# Nanobody replacements against a CSD domain-containing protein

The target is a CSD domain-containing protein: MADREVGTVKWFNDAKGYGFIQRDSGPDVFVHYRAIRGEGHRSLVEGQKVEFSVIQGQKGLQAEDVAKV

The starting nanobody, numbered sequentially like the target: DVQLVESGGGLVQPGGSLRLSCAASGRTDSIFFTGWFRQAPGKAREFVVAISNRGDKMDAVSLEGRFTISRDNAKNTVYLQINSLRPEDTAVYYCASLLLDGDGDPWELEAYAYWGQGTLVTVSS

The predicted pose of the binder on its target:
């Protein structure tokens, strides 16, 4: 299993389908709507607590398997 | 509309450093991301780094952290610090603006509505 972190959504733009998660330590991490666990319209809101994994993607750090907590 | 002017390119030796500037004017409050792209001779234009209007940063993993983006809100200017320069960094560097009402991800050329003229960086011993 990949390691899981808890962080706080810094912002998420519904129209663009992406945003950033603030971590307890380390750089903020990019989150695409496709990485959000669930179905239908997947989005996050500023201040939401989330659990996720961090990977080093081709375009920088990205969140994976993002679940609202 | 947004106007972008790059500056700071030049000839540098391998291992050196350079700071590029991207000065924005016009509807600068409409900018969501400012990105840097580069185009080496005979190659496609490629994503380097981007910074959001909130200071969030994206960079290409192949650059190994040698490229640092920052912005100075008072001057409407975005900077690209390039360290440990290598001959393969030789390219024309372009800045571009992704607007608040635009579509696409910050690393996609097609997402950017306005482009500067480019500034040449040459790394040669």
């Amino acid at each position: 299993m990949a390691d899981r972190e808890v962080g706080t959504v810094k912002w998420f733009n519904d129209a663009k389908g992406y945003g950033f998660i603030q971590r307890d330590s380390g750089p903020d991490v990019f989150v695409h709507y496709r990485a959000i666990r669930g179905e239908g319209h997947r989005s996050l809101v500023e201040g939401q607590k989330v659990e996720f994994s961090v990977i080093q993607g081709q375009k920088g750090l990205q969140a994976e398997d993002v679940a609202k907590v | 509309d947004v106007q972008l002017v790059e500056s700071g390119g030049g000839l540098v030796q391998p291992g050196g450093s350079l700071r590029l500037s991207c000065a924005a004017s016009g509807r600068t409050d409409s900018i969501f991301f400012t990105g840097w792209f580069r185009q080496a001779p005979g190659k496609a234009r490629e994503f380097v780094v981007a910074i959001s209007n909130r200071g969030d940063k994206m960079d290409a993993v192949s650059l190994e952290g040698r490229f640092t983006i920052s912005r100075d809100n008072a001057k409407n200017t975005v900077y690209l610090q390039i360290n440990s320069l290598r001959p393969e960094d030789t390219a024309v560097y372009y800045c571009a603006s992704l607007l608040l009402d635009g579509d696409g991800d910050p690393w996609e050329l097609e997402a950017y509505a306005y482009w500067g003229q480019g500034t040449l960086v040459t790394v040669s011993s």

Every structure here is computed, and every verdict on binding comes from a prediction, not a measurement.

## CDR1, CDR2 and the target's aromatic patch

What do the nanobody replacements F33->Y + G104->A do to complex formation? They are predicted to disfavour it strongly. In the starting design, F33 in CDR1 rests against target Y18, which G104 in CDR3 only grazes. The mutant has no reliable docked structure. Either the new hydroxyl or the new methyl may be hard to accommodate, and we keep the starting design.

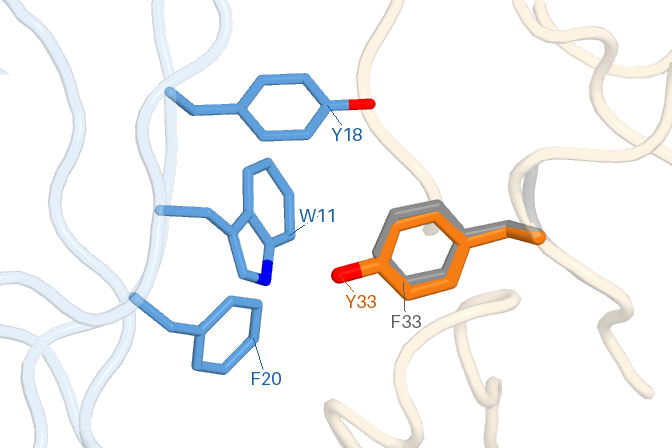
F33->Y, overlaid on the earlier design's pose near target W11, Y18 and F20, with the old side chain gray, the new one orange and target residues blue. Each close-up shows one of several predicted models, with close polar atoms joined by dashes; the discussion ignores those that don't recur across predictions.

Up, down or flat: where does R54->Y take binding? Flat, in the prediction. Arginine and tyrosine at this CDR2 position both lie against target W11. Each offers a flat surface to the indole ring, which may make them interchangeable. R54 stays for now.

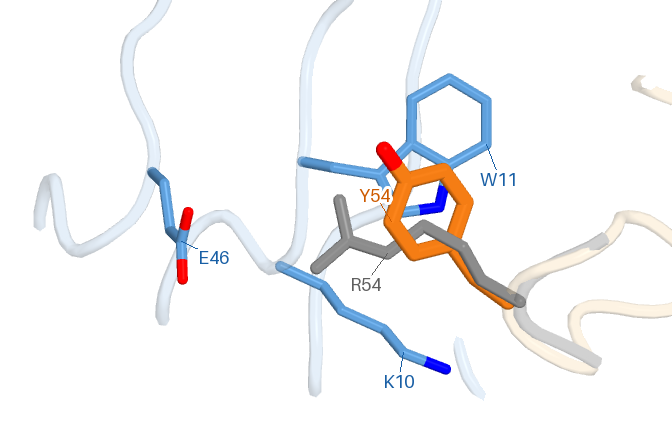
R54->Y with target K10, W11 and E46.

Does binding get better or worse with F32->Y + F33->P + D59->S + L98->N? Much worse, the prediction says. Binder F32 and F33 normally cover target W11, K16 and Y18 between them, L98 leans on K16, and D59 pairs its backbone with target G60. The mutant cannot be placed with confidence. Losing hydrophobic surface is a plausible cause, but we cannot single out one replacement, and none is kept.

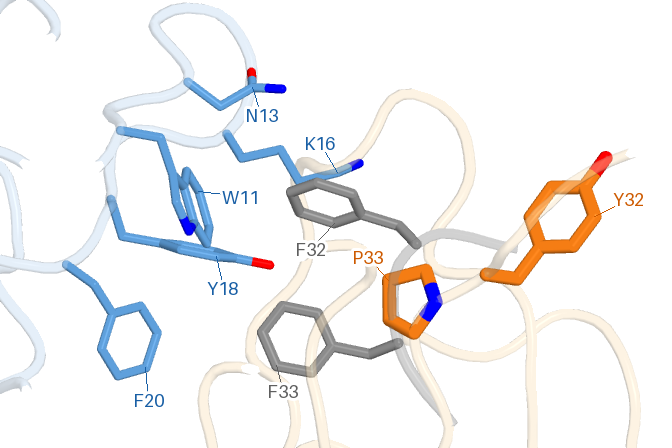
F32->Y + F33->P, overlaid on the earlier pose, with target W11, K16, Y18 and F20.

In which direction does F32->L move binding? No real shift is predicted. Leucine meets the same target residues as phenylalanine, W11, K16 and Y18, and binder R54 adds a backbone hydrogen bond to target K10. This CDR1 position apparently does not need a ring. The starting design remains the best design so far.

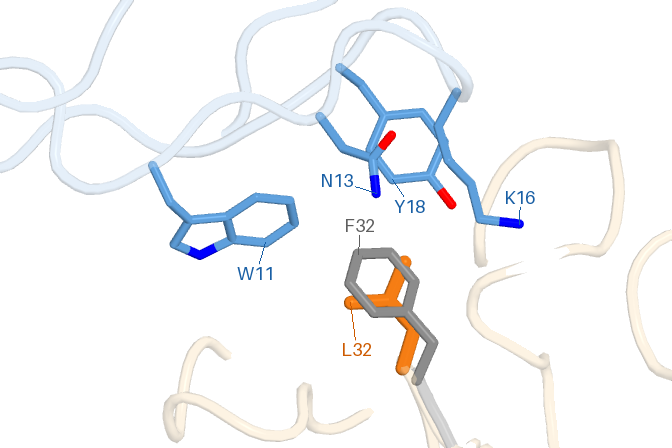
F32->L with target W11, N13, K16 and Y18.

How does complex formation fare with F32->D + R54->K + M58->F + G102->E? It is predicted to be heavily disfavoured, and no dependable pose emerges. The mutant puts a charge where binder F32 covered target W11 and Y18, and a rigid ring where flexible M58 fitted against target F20, F30 and K59. It also alters R54, beside W11, and G102, whose backbone bonds to target K16. Any of these could be responsible, and all are dropped.

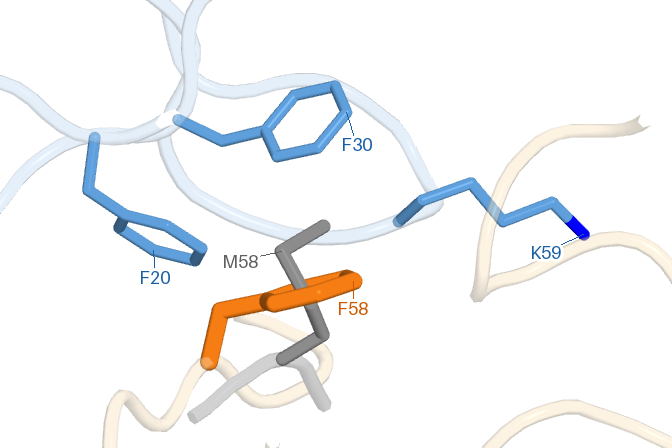
M58->F with target F20, F30 and K59.

Is binding up, down or flat with F32->L + D56->E? Up, as modelled. Binder E56 in CDR2 keeps aspartate's salt bridge to target K10, its hydrogen bond to W11 and its packing on W11 and F20. It also packs against target D28, although their like charges remain close. Binder L32 touches W11 and K16 but not Y18, while F33 gains target F20.

Since F32->L alone was neutral, the longer acid probably helps, perhaps in concert with leucine. This mutant becomes the best design so far.

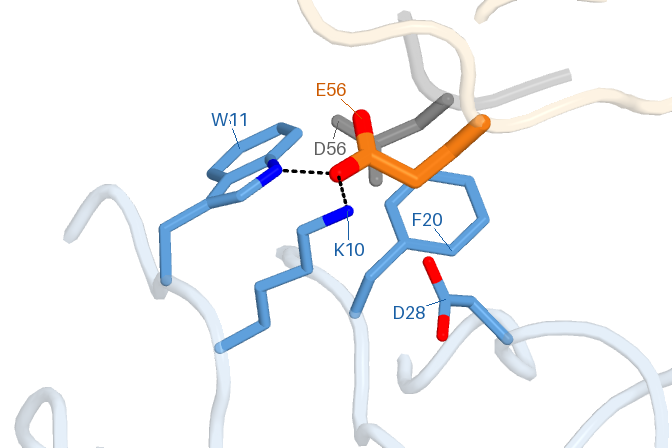
D56->E with target K10, W11, F20 and D28.

## CDR3 and the neighbouring loops

Would you expect better or worse binding from P106->T? Far worse, most likely. Binder P106 sits against target Y18 and F30, whereas threonine reaches only Y18. Binder F33 gains target W11, but L32 loses it, and backbone hydrogen bonds vanish from binder G104 to target Y18 and from binder D59 to target K59. Proline probably both covers the aromatic rings and holds CDR3 in shape, so we keep it.

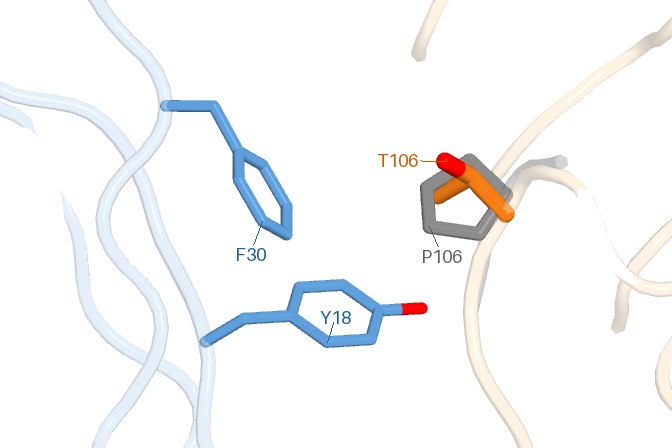
P106->T with target Y18 and F30.

Which way does binding go with K57->N + L98->I? Downward: it is predicted to weaken. Before and after, binder position 57 only brushes target F20, and position 98 brushes K16 and Y18. Elsewhere, binder L32 gains Y18 and D105 hydrogen-bonds to target H32, but G104 loses its backbone bond to Y18. That loss might matter, though these contacts do not clearly explain the decline. Neither replacement is kept.

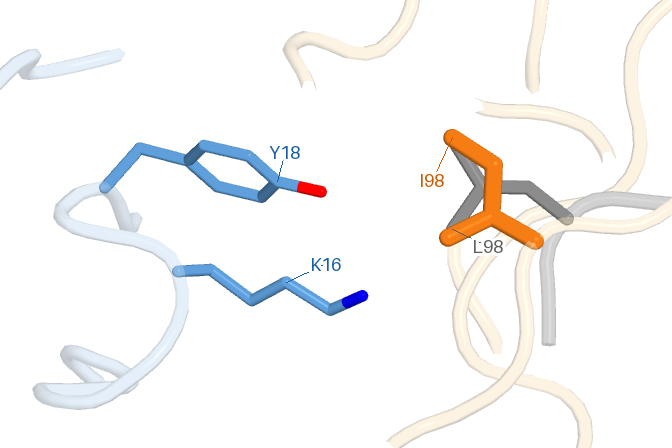
L98->I with target K16 and Y18.

What happens to complex formation with F33->Y alone? It is predicted to be strongly disfavoured. Binder F33 now nestles against target Y18 and F20, and adding just a hydroxyl leaves no trustworthy pose. The site seems to lack either room or a partner for that polar group. This replacement could by itself account for the first mutant's result, and F33 stays.

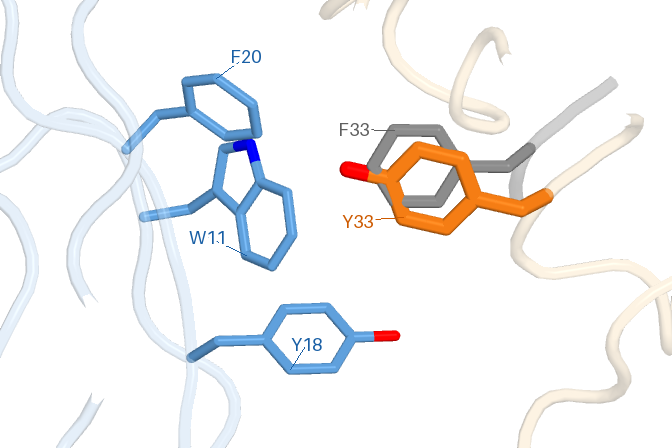
F33->Y with target W11, Y18 and F20.

Up, down or flat for D59->V? Predicted binding is flat. Binder position 59 in CDR2 hydrogen-bonds to target K59 and G60 backbone to backbone, and valine does so just as aspartate does. Such pairing can be fairly indifferent to the side chain. The best design so far is unchanged.

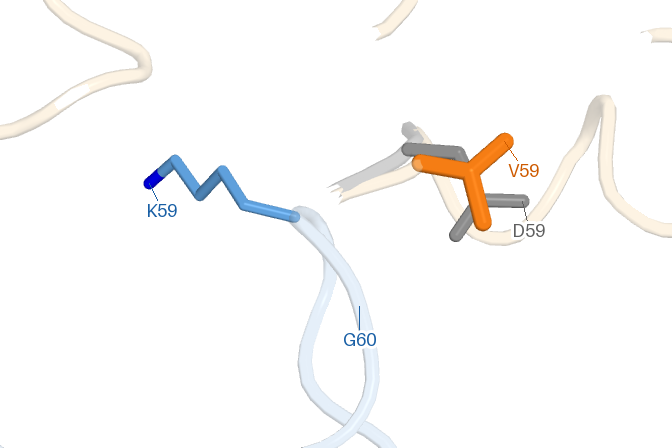
D59->V with target K59 and G60.

Is binding better or worse with L98->A + L99->I + L100->I + G102->M? Much worse, by the prediction. Alanine at binder position 98 gives up leucine's light touch on target K16 and Y18. Positions 99 and 102 keep their backbone bonds to K16, and I100 adds another, yet binder G104 loses its bond to Y18. Bonding to K16 is evidently not enough, perhaps because the loop's shape matters too. We discard the set.

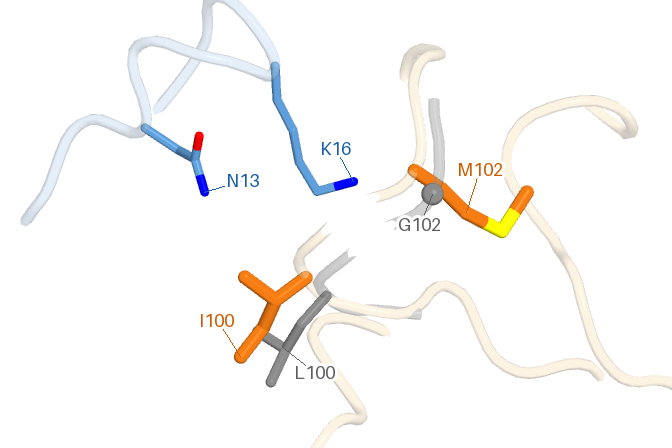
L100->I + G102->M with target N13 and K16.

What direction does binding take with F33->W + L99->D + G104->N + P106->V? Steeply downward in the prediction, with no credible docked arrangement. The mutant enlarges binder F33 and removes the ring of P106, both already sensitive positions. It also changes L99 and G104, whose backbones bond to target K16 and Y18 respectively. The causes cannot be separated, and nothing is carried forward.

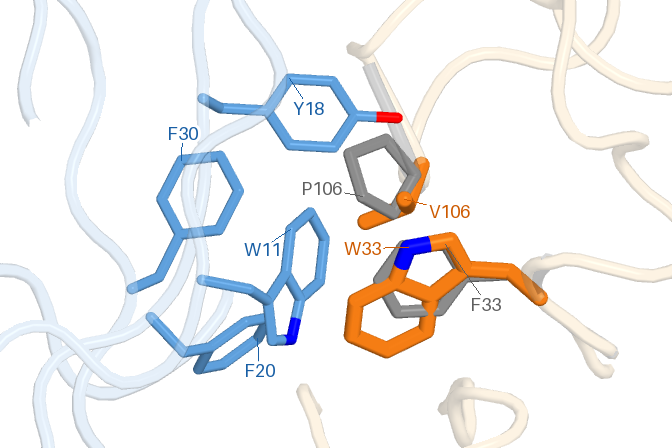
F33->W + P106->V, overlaid on the earlier pose, with target W11, Y18, F20 and F30.

## CDR2 and CDR3 at the rim, and CDR1 beside them

How does R54->V + D59->E + L99->I + G102->N affect complex formation? It is predicted to be greatly disfavoured. Binder V54 only skims target K10 and W11, where arginine lay firmly on W11, and I99 loses the backbone bond to target K16. E59 and N102 preserve their backbone bonds. Poorer cover of W11 and a looser hold on K16 may both contribute, and the mutant is set aside.

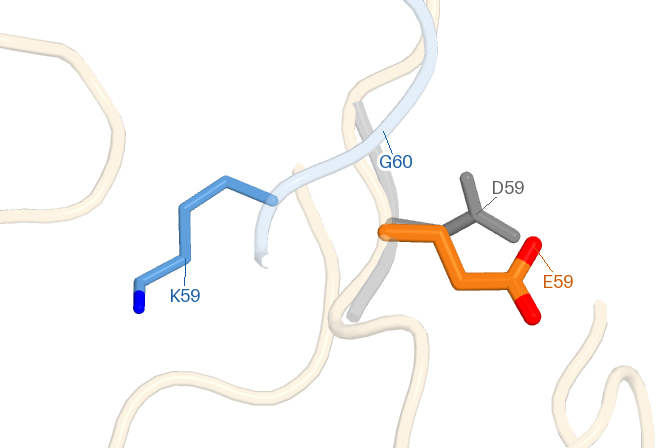
D59->E with target K59 and G60.

Does R54->Y + D59->G + D101->T + D103->S send binding up, down or nowhere? Up, according to the prediction. Binder Y54 maintains the packing on target W11, while G59 keeps the backbone bond to target K59 but not G60. In CDR3, T101 forms a backbone bond to target K16, which aspartate only grazed, and S103 remains marginal there. The new bond or the reduced negative charge may help, but no replacement earns the credit alone. The whole set enters the best design so far.

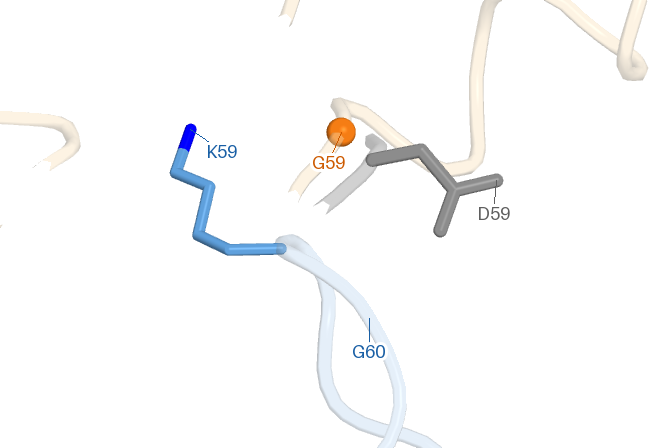
D59->G with target K59 and G60.

Should binding be better or worse with F33->V + L99->I + D105->Y + P106->I? Far worse, most likely, and the complex cannot be modelled with confidence. Binder F33 and P106, which between them cover target Y18, F20 and F30, are again replaced together. That probably obscures any effect at L99, bonded to target K16, or at D105, on the fringe of target Y18 and H32. We keep none of these.

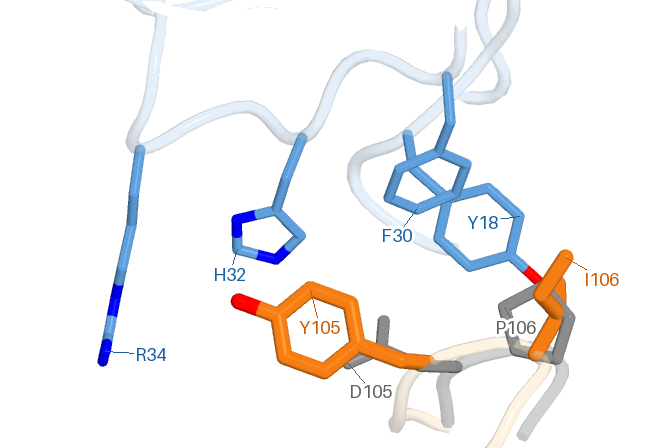
D105->Y + P106->I with target Y18, F30, H32 and R34.

Which way does binding move with the reversion L32->F? Downward, as computed. Phenylalanine adds target Y18 to leucine's contacts with W11 and K16, but binder F33 loses target F20. A backbone bond to K16 also passes from binder T101 to L100. The larger ring may nudge its neighbours out of place in this design, although the two residues were equivalent in the starting one. L32 stays.

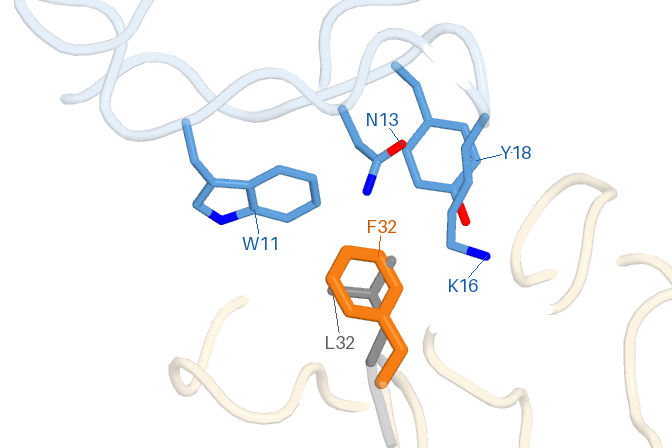
L32->F with target W11, N13, K16 and Y18.

What does K57->T do to complex formation? It is predicted to leave it essentially unaffected. Binder K57 has no consistent contact with the target, and threonine merely brushes target F20. This CDR2 side chain seems to contribute little, and the lysine remains.

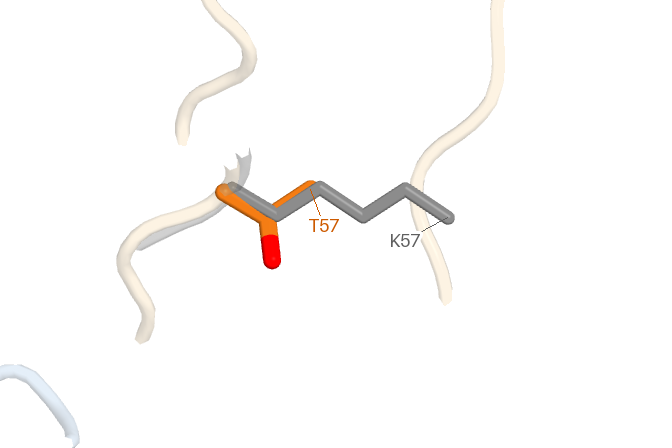
K57->T, with no target residue near enough to be drawn.

Up, down or flat with D105->L? Up, in the prediction. Binder D105 only skirts target Y18 and H32, whereas leucine settles against Y18. A nonpolar side chain plausibly suits that aromatic ring better than a carboxylate, which prefers water. The replacement is kept.

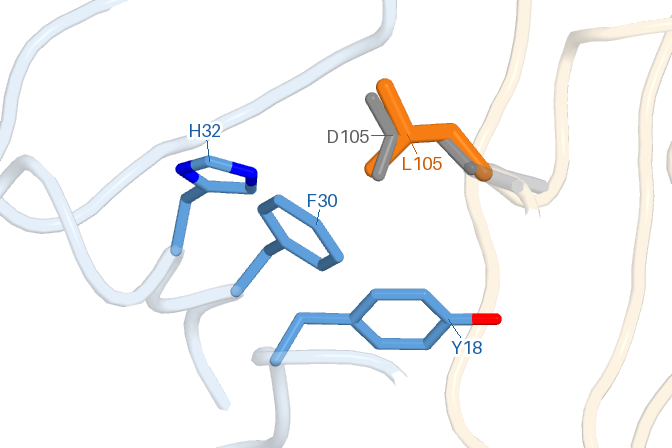
D105->L with target Y18, F30 and H32.

## What this target wants from a binder

The best design overall carries F32->L + R54->Y + D56->E + D59->G + D101->T + D103->S + D105->L. Its modelled interface is confident, and it is predicted to bind far better than the starting nanobody.

Its sequence is: DVQLVESGGGLVQPGGSLRLSCAASGRTDSILFTGWFRQAPGKAREFVVAISNYGEKMGAVSLEGRFTISRDNAKNTVYLQINSLRPEDTAVYYCASLLLTGSGLPWELEAYAYWGQGTLVTVSS

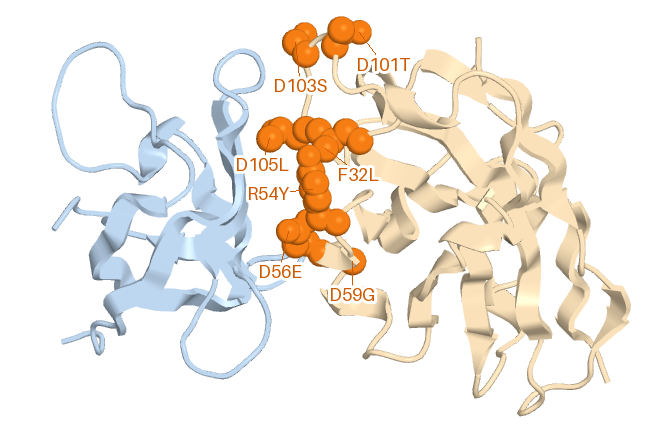
The whole final complex, with the target pale blue, the binder pale orange and the side chains that differ from the start as orange spheres.

The predictions favour nonpolar cover for the target's aromatic patch of W11, Y18, F20 and F30. That means keeping binder F33 and P106, with leucine at 32 and 105 and a broad side chain, tyrosine or arginine, at 54. Binder M58 and W107 also cover target F30 and K59, and framework F47 and V61 meet target K59 and Q56/Q58 respectively, though none is tested alone.

They also favour an acid at binder 56, preferably glutamate in this setting, paired with target K10 and W11. The other hydrogen bonds run largely through the binder's backbone, from CDR3 to target K16 and Y18, and from positions 59 and 61 to target K59 and Q58. Binder positions 57 and 59 appear to allow some choice of side chain.

The clearest things to avoid are tyrosine at binder 33 and threonine at 106. Every mutant that replaces binder G102 or G104 is also predicted to bind far worse, but always with other replacements present, so keeping those glycines is a precaution rather than a demonstrated requirement.